# Designing a nanobody against a DUF3024 protein

The target is a DUF3024 domain-containing protein from Saprospirales.

Target sequence: MKSKDIQKGTTPEQAHELLYKYHEFIRPPEEIRNKLDIGYSFDGRYIEFFEIRPDWTDKTIIRHHPYAKIRYVKAHGVWRLFWRRASGKWETYKPFPESSDLGDLLEVIDEDSYGCFKG

Starting nanobody, numbered sequentially: QVQLQESGGGLVQAGGSLRLSCAVSGITFSTYHMYWYRQAPGKQRELVAIIYYDGGTDYADSAKGRFTISRDNTKNTVYLQMDNLKPEDTAVYYCNAWGSYRDYWGQGTQVTVSS

Predicted structure:
């Protein structure tokens, strides 16, 4: 390994364990998960977070409400953060759009300073 | 500082009604799900009702048909209307805010239902 190739920040391989632990931290108590839970997906490039809750008019329908997306950009070694507009379109989160450290973006989502990550 | 302040508790006879309020400050209230929990002496805290930030609601079985949760985003306040109260509803009632994965609790308000 060349000295300039030392990986800094969070790699996609490291993200799997971080996301697992983060997910356990953010989930609501087990007793209310049938009324509200949090899920995520990660395919090695895209992370998507969503609330899981029954439709309140027909509780046999379970709905996912996406609220944050993070994309890994391998060429630059960074993660980029997106929020979901009311239209359903994803937009760059301009106040803090990227970091090489995935944990920074998870903290930004948790702080939710501008109310963009409803959840 | 985030503050949740419950009010409206007290002593009421069985069959009566109470309206609890929880005033919230220090957060963007409109983005938070709001909850009412209760805890009777010697029992575990239990969920009573949830109101989602978009206005949807859900209830514990013990509260269905008797309790109504609501919110007023202009006053940063969540309410619990409790009707047809029973001695079994005697508990400390807690307001809870959960959103952006932060968990905030009020100090509780006592509800005592006499027979």
């Amino acid at each position: 390994m060349k000295s300039k190739d030392i990986q800094k920040g969070t790699t996609p391989e490291q993200a799997h364990e971080l996301l697992y632990k983060y997910h356990e931290f953010i989930r609501p108590p087990e007793e209310i998960r049938n009324k509200l839970d949090i899920g995520y997906s990660f395919d090695g490039r895209y992370i998507e977070f969503f609330e899981i809750r029954p439709d309140w008019t027909d509780k046999t329908i379970i709905r996912h409400h996406p609220y944050a997306k993070i994309r890994y950009v391998k060429a630059h070694g960074v993660w980029r953060l997106f929020w979901r507009r009311a239209s359903g379109k994803w937009e760059t989160y301009k106040p803090f759009p990227e970091s090489s450290d995935l944990g920074d973006l998870l903290e930004v989502i948790d702080e939710d300073s501008y109310g963009c990550f409803k959840g | 500082q985030v503050q949740l302040q419950e009010s409206g508790g007290g002593l009421v006879q069985a069959g009566g009604s109470l309206r609890l309020s929880c005033a919230v400050s220090g957060i963007t209230f409109s983005t938070y799900h709001m909850y009412w929990y209760r805890q009777a002496p010697g029992k575990q805290r239990e969920l009573v009702a949830i109101i989602y930030y978009d206005g949807g609601t859900d209830y514990a079985d013990s509260a269905k048909g008797r309790f109504t949760i609501s919110r007023d985003n202009t006053k940063n306040t969540v309410y619990l209307q409790m009707d047809n109260l029973k001695p079994e509803d005697t508990a400390v009632y807690y307001c809870n805010a959960w959103g952006s994965y932060r968990d905030y609790w009020g100090q509780g308000t006592q509800v005592t239902v006499s027979s």

All structures and binding outcomes here are computed predictions, not laboratory measurements.

## Step 1: G56A

Gly56, in the binder's CDR2, only grazes the target's Trp56. Does G56A carry any binding penalty?

Prediction: None, and no bonus either.

The added methyl group rests against the target's tryptophan, apparently too small a contact to matter. The starting design remains the current lead.

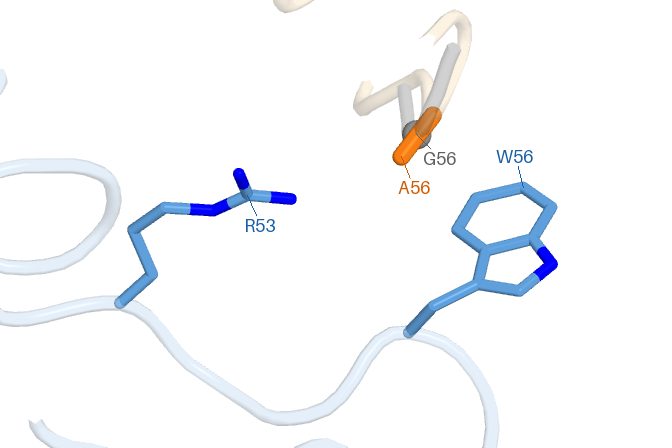
G56A near target Arg53 and Trp56, with the old side chain gray, the new one orange and target residues blue. Only one of the repeated predictions is pictured each time, with dashes for its possible hydrogen bonds; only those that persist from model to model count as bonds in the text.

## Step 2: T31G, Y53R and S100R

The binder's Thr31 (CDR1) brushes target Gly115 and Gly119, its Tyr53 (CDR2) lies against target Lys118, and its Ser100 (CDR3) hydrogen-bonds to target Asp112. How would you characterise the effect of T31G, Y53R and S100R together?

Prediction: Favourable; binding improves, and this becomes the current lead.

Both new arginines form salt bridges with target Glu51. Arg100 also lies along the target's Ile26, Ile38 and Tyr67 and hydrogen-bonds to its Phe117 backbone. Binder Arg53 bonds to the target's Lys118 backbone, though it sits near the like charge of the target's own Arg53. Gly31 just reaches target Lys118. Charge pairing plausibly helps, but no single replacement can take the credit.

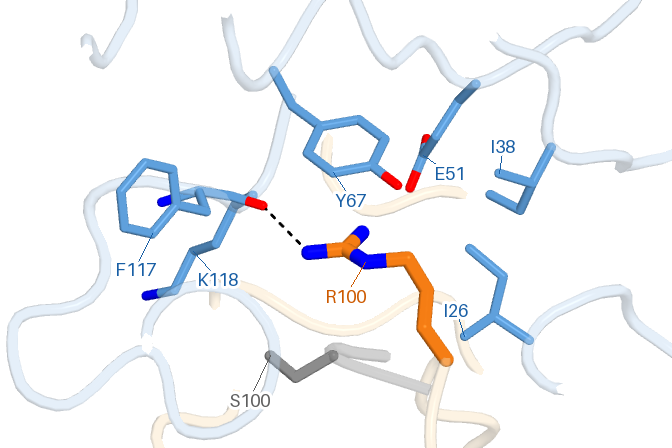
S100R, with the old binder laid onto the new pose, among target Ile26, Ile38, Glu51, Tyr67, Phe117 and Lys118.

## Step 3: R100G

Binder Arg100 now combines nonpolar contacts, a salt bridge and a backbone hydrogen bond. True or false: would the R100G variant outperform the current lead?

Prediction: False; it would underperform by a wide margin.

No reliable pose emerges. Glycine removes the whole side chain and loosens the loop, which suggests that Arg100 anchors the complex.

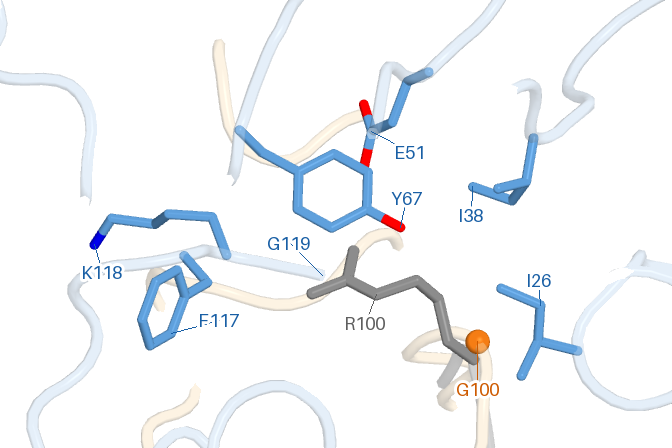
R100G beside target Ile26, Ile38, Glu51, Tyr67 and Phe117 to Gly119.

## Step 4: G31R and Y101W

Binder Gly31 skims target Lys118, while Tyr101, in CDR3, leans on Phe25 in a target helix. What do G31R and Y101W do to complex formation?

Prediction: Complex formation is disfavoured.

Arg31 meets target Gly115. Trp101 contacts target Ile26, Ile109, Asp110 and Gly119, hydrogen-bonding to the Asp110 backbone, but leaves Phe25. Binder Trp98 also loses target Ile26 and Arg27. The added bulk may disturb the fit, although either replacement could be responsible.

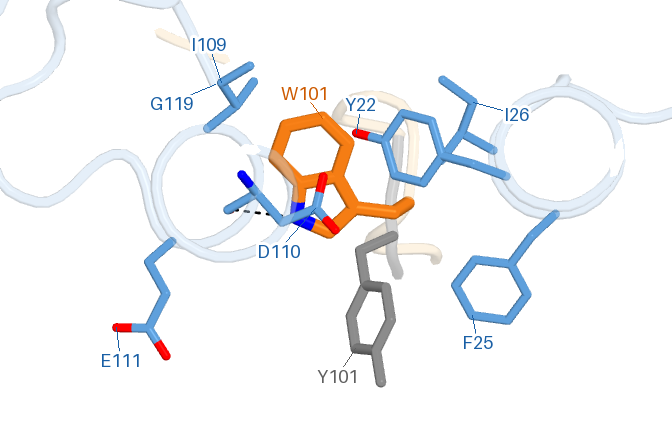
Y101W with target residues including Phe25, Ile26, Ile109, Asp110 and Gly119.

## Step 5: Y35I and D58N

The binder's Tyr35 (CDR1) rests on target Ile32, and its Asp58 (CDR2) forms a salt bridge with target Lys35. What would you expect Y35I and D58N to do to binding strength?

Prediction: Probably weaken it.

The nanobody adopts a different pose, with Ile35 just reaching target Lys21 and Asn58 holding no lasting contact. Losing two footholds together may unsettle the original arrangement.

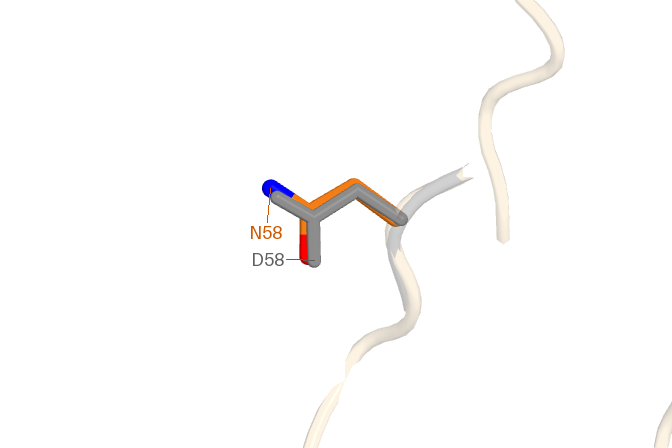
D58N, with the old binder laid onto the new pose and no target residue near enough to draw.

## Step 6: D58N and D103V

Binder Asp58 still pairs with target Lys35, whereas Asp103, in CDR3, has no persistent target contact. Are D58N and D103V together a gain or a loss for binding?

Prediction: Seemingly a gain, and the variant becomes the current lead.

Asn58 gives up the salt bridge but lies against target Lys35 and Lys59, and binder Tyr52 picks up target Leu36. Val103 stays clear of the target. The contacts do not readily explain the gain; an indirect effect on CDR3 is possible.

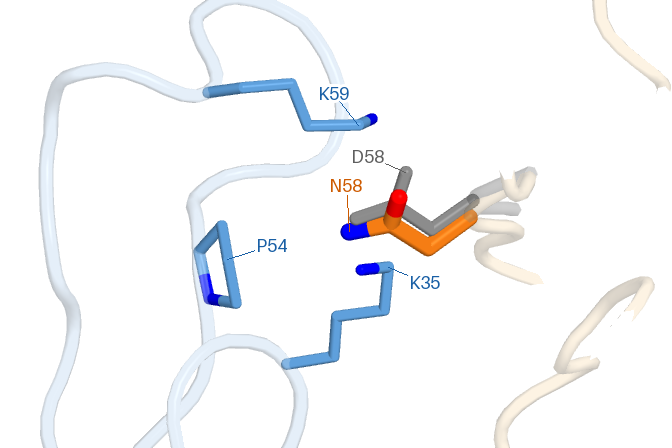
D58N near target Lys35, Pro54 and Lys59.

## Step 7: R100K and Y101P

Binder Arg100 engages the target's Ile38, Tyr67, Glu51 and Phe117 backbone, and Tyr101 touches target Phe25 and Asp110. Is there any binding penalty from R100K and Y101P?

Prediction: Yes, a penalty.

Lys100 keeps the salt bridge and nonpolar contacts but drops the backbone hydrogen bond. Pro101 retains both partners and adds target Ile26, while binder Arg102 bonds to the target's Asp110 backbone. Lysine may be unable to bridge two partners as arginine does, or proline may constrain the loop.

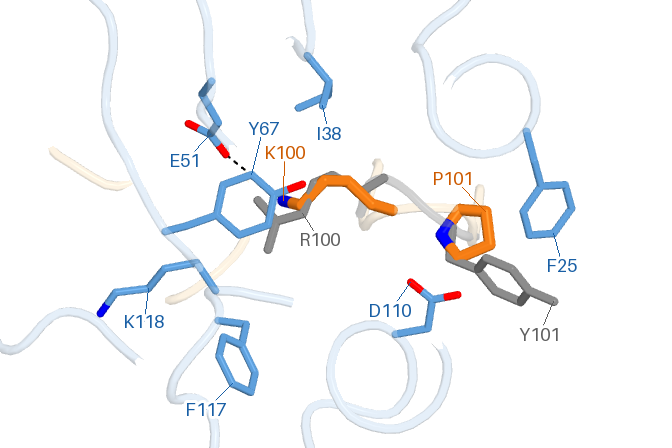
R100K and Y101P with target residues including Phe25, Ile38, Glu51, Tyr67, Asp110 and Phe117.

## Step 8: R100S

Binder Arg100 reaches Ile38, Glu51 and Tyr67 on the target's strands. How would you characterise the effect of R100S, which restores the starting residue?

Prediction: Strongly unfavourable; binding suffers greatly.

Ser100 contacts only target Lys118. Serine is probably too short to reach the strands, and it has no charge to offer the glutamate.

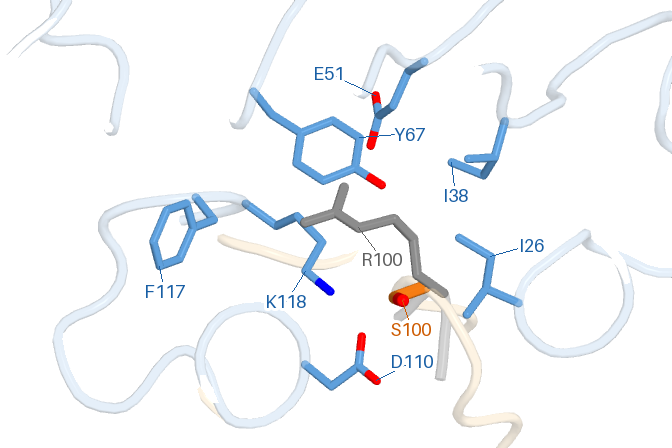
R100S with target residues including Ile38, Glu51, Tyr67, Phe117 and Lys118.

## Step 9: G31V and D54E

Binder Gly31 lightly touches target Lys118, and Asp54, in CDR2, forms a salt bridge with target Arg53. True or false: would G31V with D54E outperform the current lead?

Prediction: False; it would underperform.

Val31 sits against target Lys118 and Glu54 keeps the salt bridge, but binder Tyr52 loses target Leu36. The larger side chains might shift the loops, though the contacts offer no clear explanation.

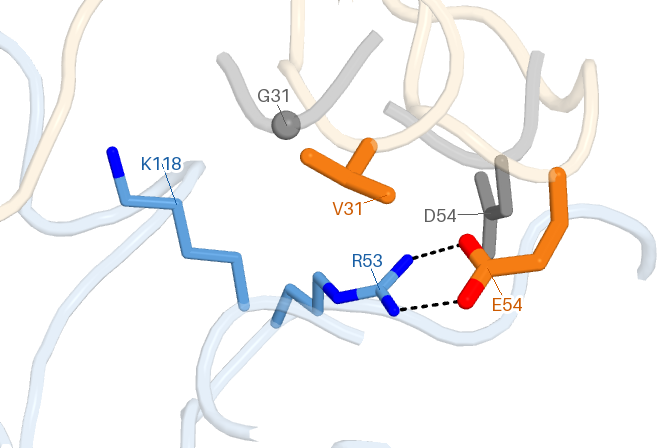
D54E and G31V near target Arg53 and Lys118.

## Step 10: Y35I

Binder Tyr35 rests on Ile32 in a target helix. What does Y35I alone do to complex formation?

Prediction: Complex formation is strongly favoured, making this the current lead.

Ile35 hardly touches target Ile32, which the binder's framework Tyr37 now meets. Binder Ile50 moves from target Lys35 to Leu36, and binder Tyr52 lets go of Leu36. The smaller side chain may allow these hydrophobic surfaces to settle together. This design differs from the step 5 variant only by D103V, so position 103 appears to matter from a distance.

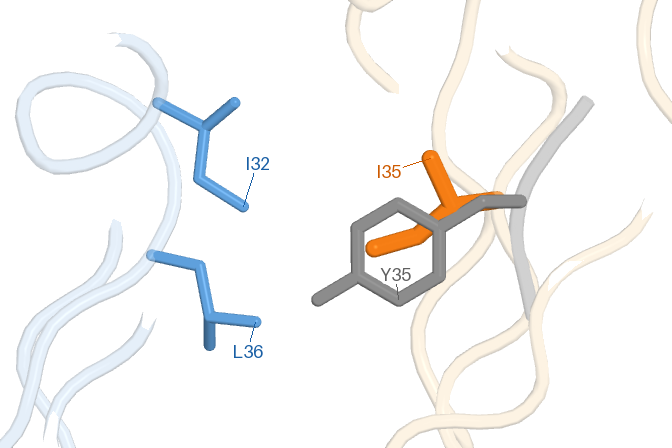
Y35I beside target Ile32 and Leu36.

## Step 11: R100Y

Alongside its contacts with target Ile38, Glu51 and Tyr67, binder Arg100 now hydrogen-bonds to the backbone of both Phe117 and Lys118. What would you expect R100Y to do to binding strength?

Prediction: Probably weaken it severely.

Tyr100 fills much the same site and hydrogen-bonds to target Glu51, but the salt bridge and both backbone bonds vanish. Bulk apparently cannot substitute for arginine's charge and multiple hydrogen-bond donors.

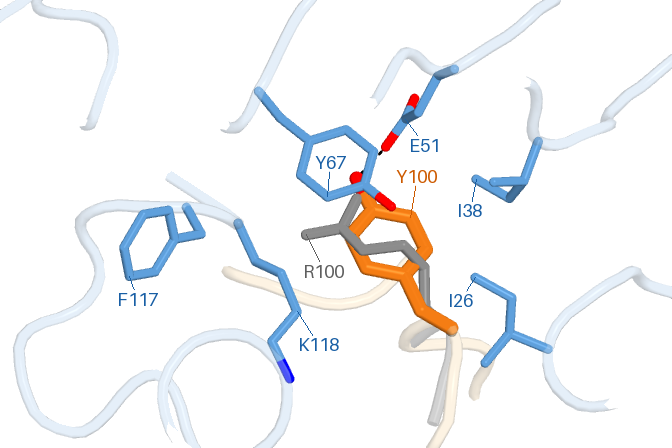
R100Y among target Ile26, Ile38, Glu51, Tyr67, Phe117 and Lys118.

## Step 12: I35K, I50R and R53L

The binder's Ile35 grazes target Ile32, its Ile50 (CDR2) rests on target Leu36, and its Arg53 links target Glu51 and Lys118. Are I35K, I50R and R53L together a gain or a loss for binding?

Prediction: Seemingly a heavy loss.

The variant finds no dependable pose. It brings two charges to a hydrophobic patch and removes a partner for target Glu51; any of these changes could contribute.

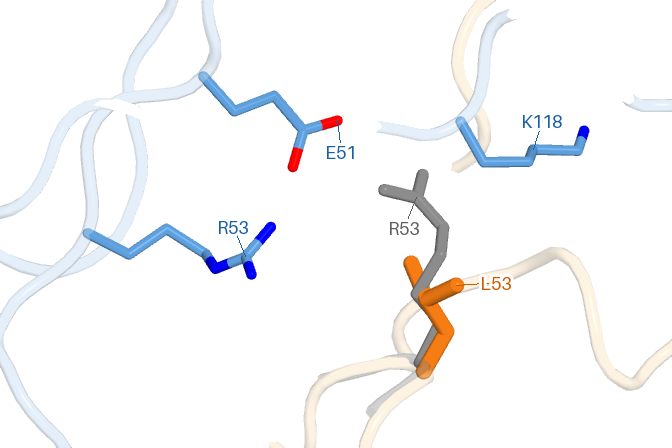
R53L, with the variant laid onto the earlier design's pose, near target Glu51, Arg53 and Lys118.

## Step 13: Y101K

Binder Tyr101 lies against target Phe25 and Asp110. Does Y101K bring any binding penalty?

Prediction: None, but no bonus either, so the current lead stays.

Lys101 preserves both contacts and adds a salt bridge to target Asp110. The new charge pair may simply offset the loss of the ring.

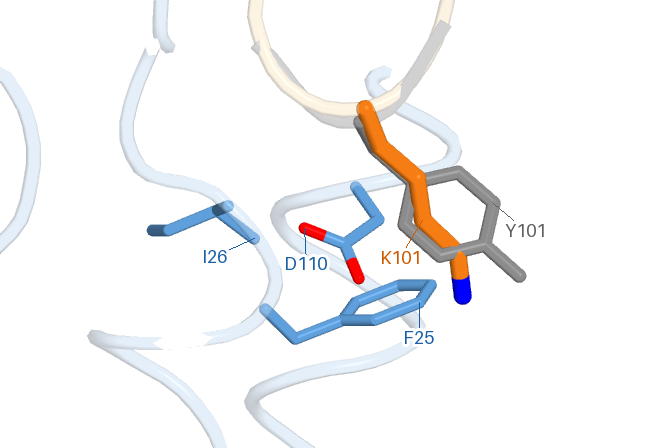
Y101K near target Phe25, Ile26 and Asp110.

## Step 14: R53Y and Y101F

Binder Arg53 pairs with target Glu51 and bonds to the Lys118 backbone, while Tyr101 touches target Phe25 and Asp110. How would you characterise the effect of R53Y and Y101F?

Prediction: Unfavourable; binding suffers.

Tyr53 lies on target Lys118 and Gly119 and bonds to the Gly119 backbone, but offers no salt bridge. Binder Arg100 also loses its bond to the target's Lys118 backbone. Because Phe101 keeps the tyrosine's contacts, position 53 is the likelier cause, though it is not isolated.

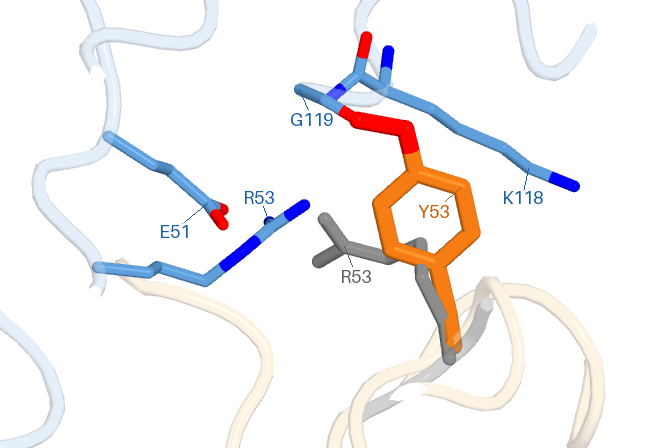
R53Y with target Glu51, Arg53, Lys118 and Gly119.

## Step 15: R53Y, R100S and Y101F

The binder's Arg53 and Arg100 both pair with target Glu51, and its Tyr101 meets target Phe25 and Asp110. True or false: would R53Y, R100S and Y101F together outperform the current lead?

Prediction: False; the variant would fall far behind.

Tyr53 sits as in step 14, Phe101 trades target Phe25 for Ile26, and Ser100 only brushes target Asp112 and Phe117. R100S is the sole difference from that step, so the deeper loss points to Arg100.

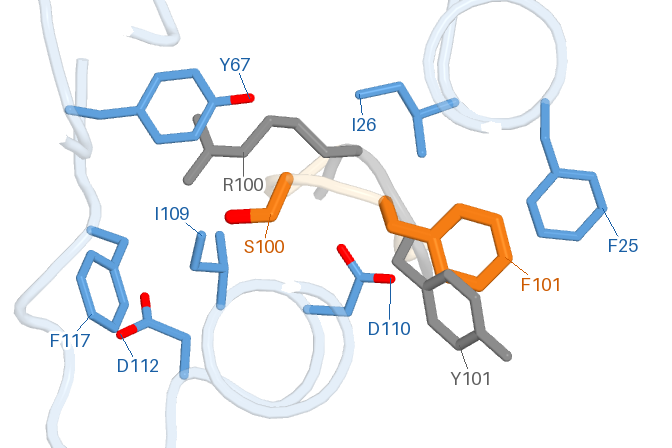
R100S and Y101F with target residues including Phe25, Ile26, Asp110, Asp112 and Phe117.

## Step 16: G31R and R100Y

Binder Gly31 skims target Lys118, and Arg100 ties target Glu51 to the Phe117 and Lys118 backbone. What do G31R and R100Y do to complex formation?

Prediction: Complex formation is strongly disfavoured.

Arg31 hydrogen-bonds to the target's Asp112 backbone, Tyr100 makes the same contacts as in step 11, and binder His33 no longer rests against target Glu51. An arginine at 31 seems unable to make up for the one lost at 100.

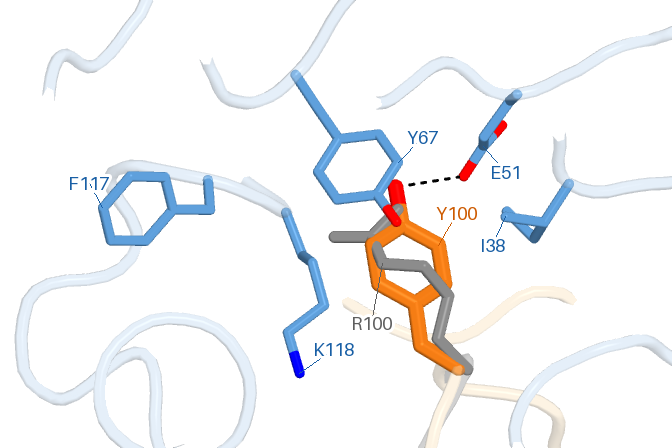
R100Y among target Ile38, Glu51, Tyr67, Phe117 and Lys118.

## What this target wants from a binder

The best design comes from step 10 and carries T31G, Y35I, Y53R, D58N, S100R and D103V. It is predicted to bind far better than the start, with a confidently modelled interface.

Best design: QVQLQESGGGLVQAGGSLRLSCAVSGITFSGYHMIWYRQAPGKQRELVAIIYRDGGTNYADSAKGRFTISRDNTKNTVYLQMDNLKPEDTAVYYCNAWGRYRVYWGQGTQVTVSS

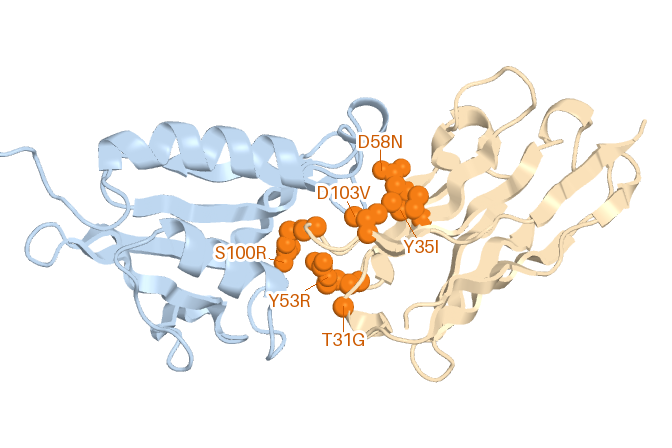
The whole final complex, with the target pale blue, the binder pale orange and side chains that differ from the start as orange spheres.

Above all, the predictions favour arginine at binder position 100, where it can lie along target Ile38 and Tyr67, pair with Glu51 and bond to the Phe117 and Lys118 backbone. Binder Arg53 and His33 also engage target Glu51, while binder Asp54 pairs with target Arg53.

They also favour a nonpolar face, with binder Tyr37, Leu47, Ile50 and Trp98 covering target Pro28, Ile32, Leu36 and Ile38. Isoleucine beats tyrosine at binder position 35 when Asn58 and Val103 are present. Position 101 accepts tyrosine or lysine about equally, and position 56 glycine or alanine.

The clearest thing to avoid is replacing Arg100. Larger residues at binder position 31, charges at 35 and 50, and loss of binder Arg53 also accompany weaker predicted binding, though each appears only alongside other replacements.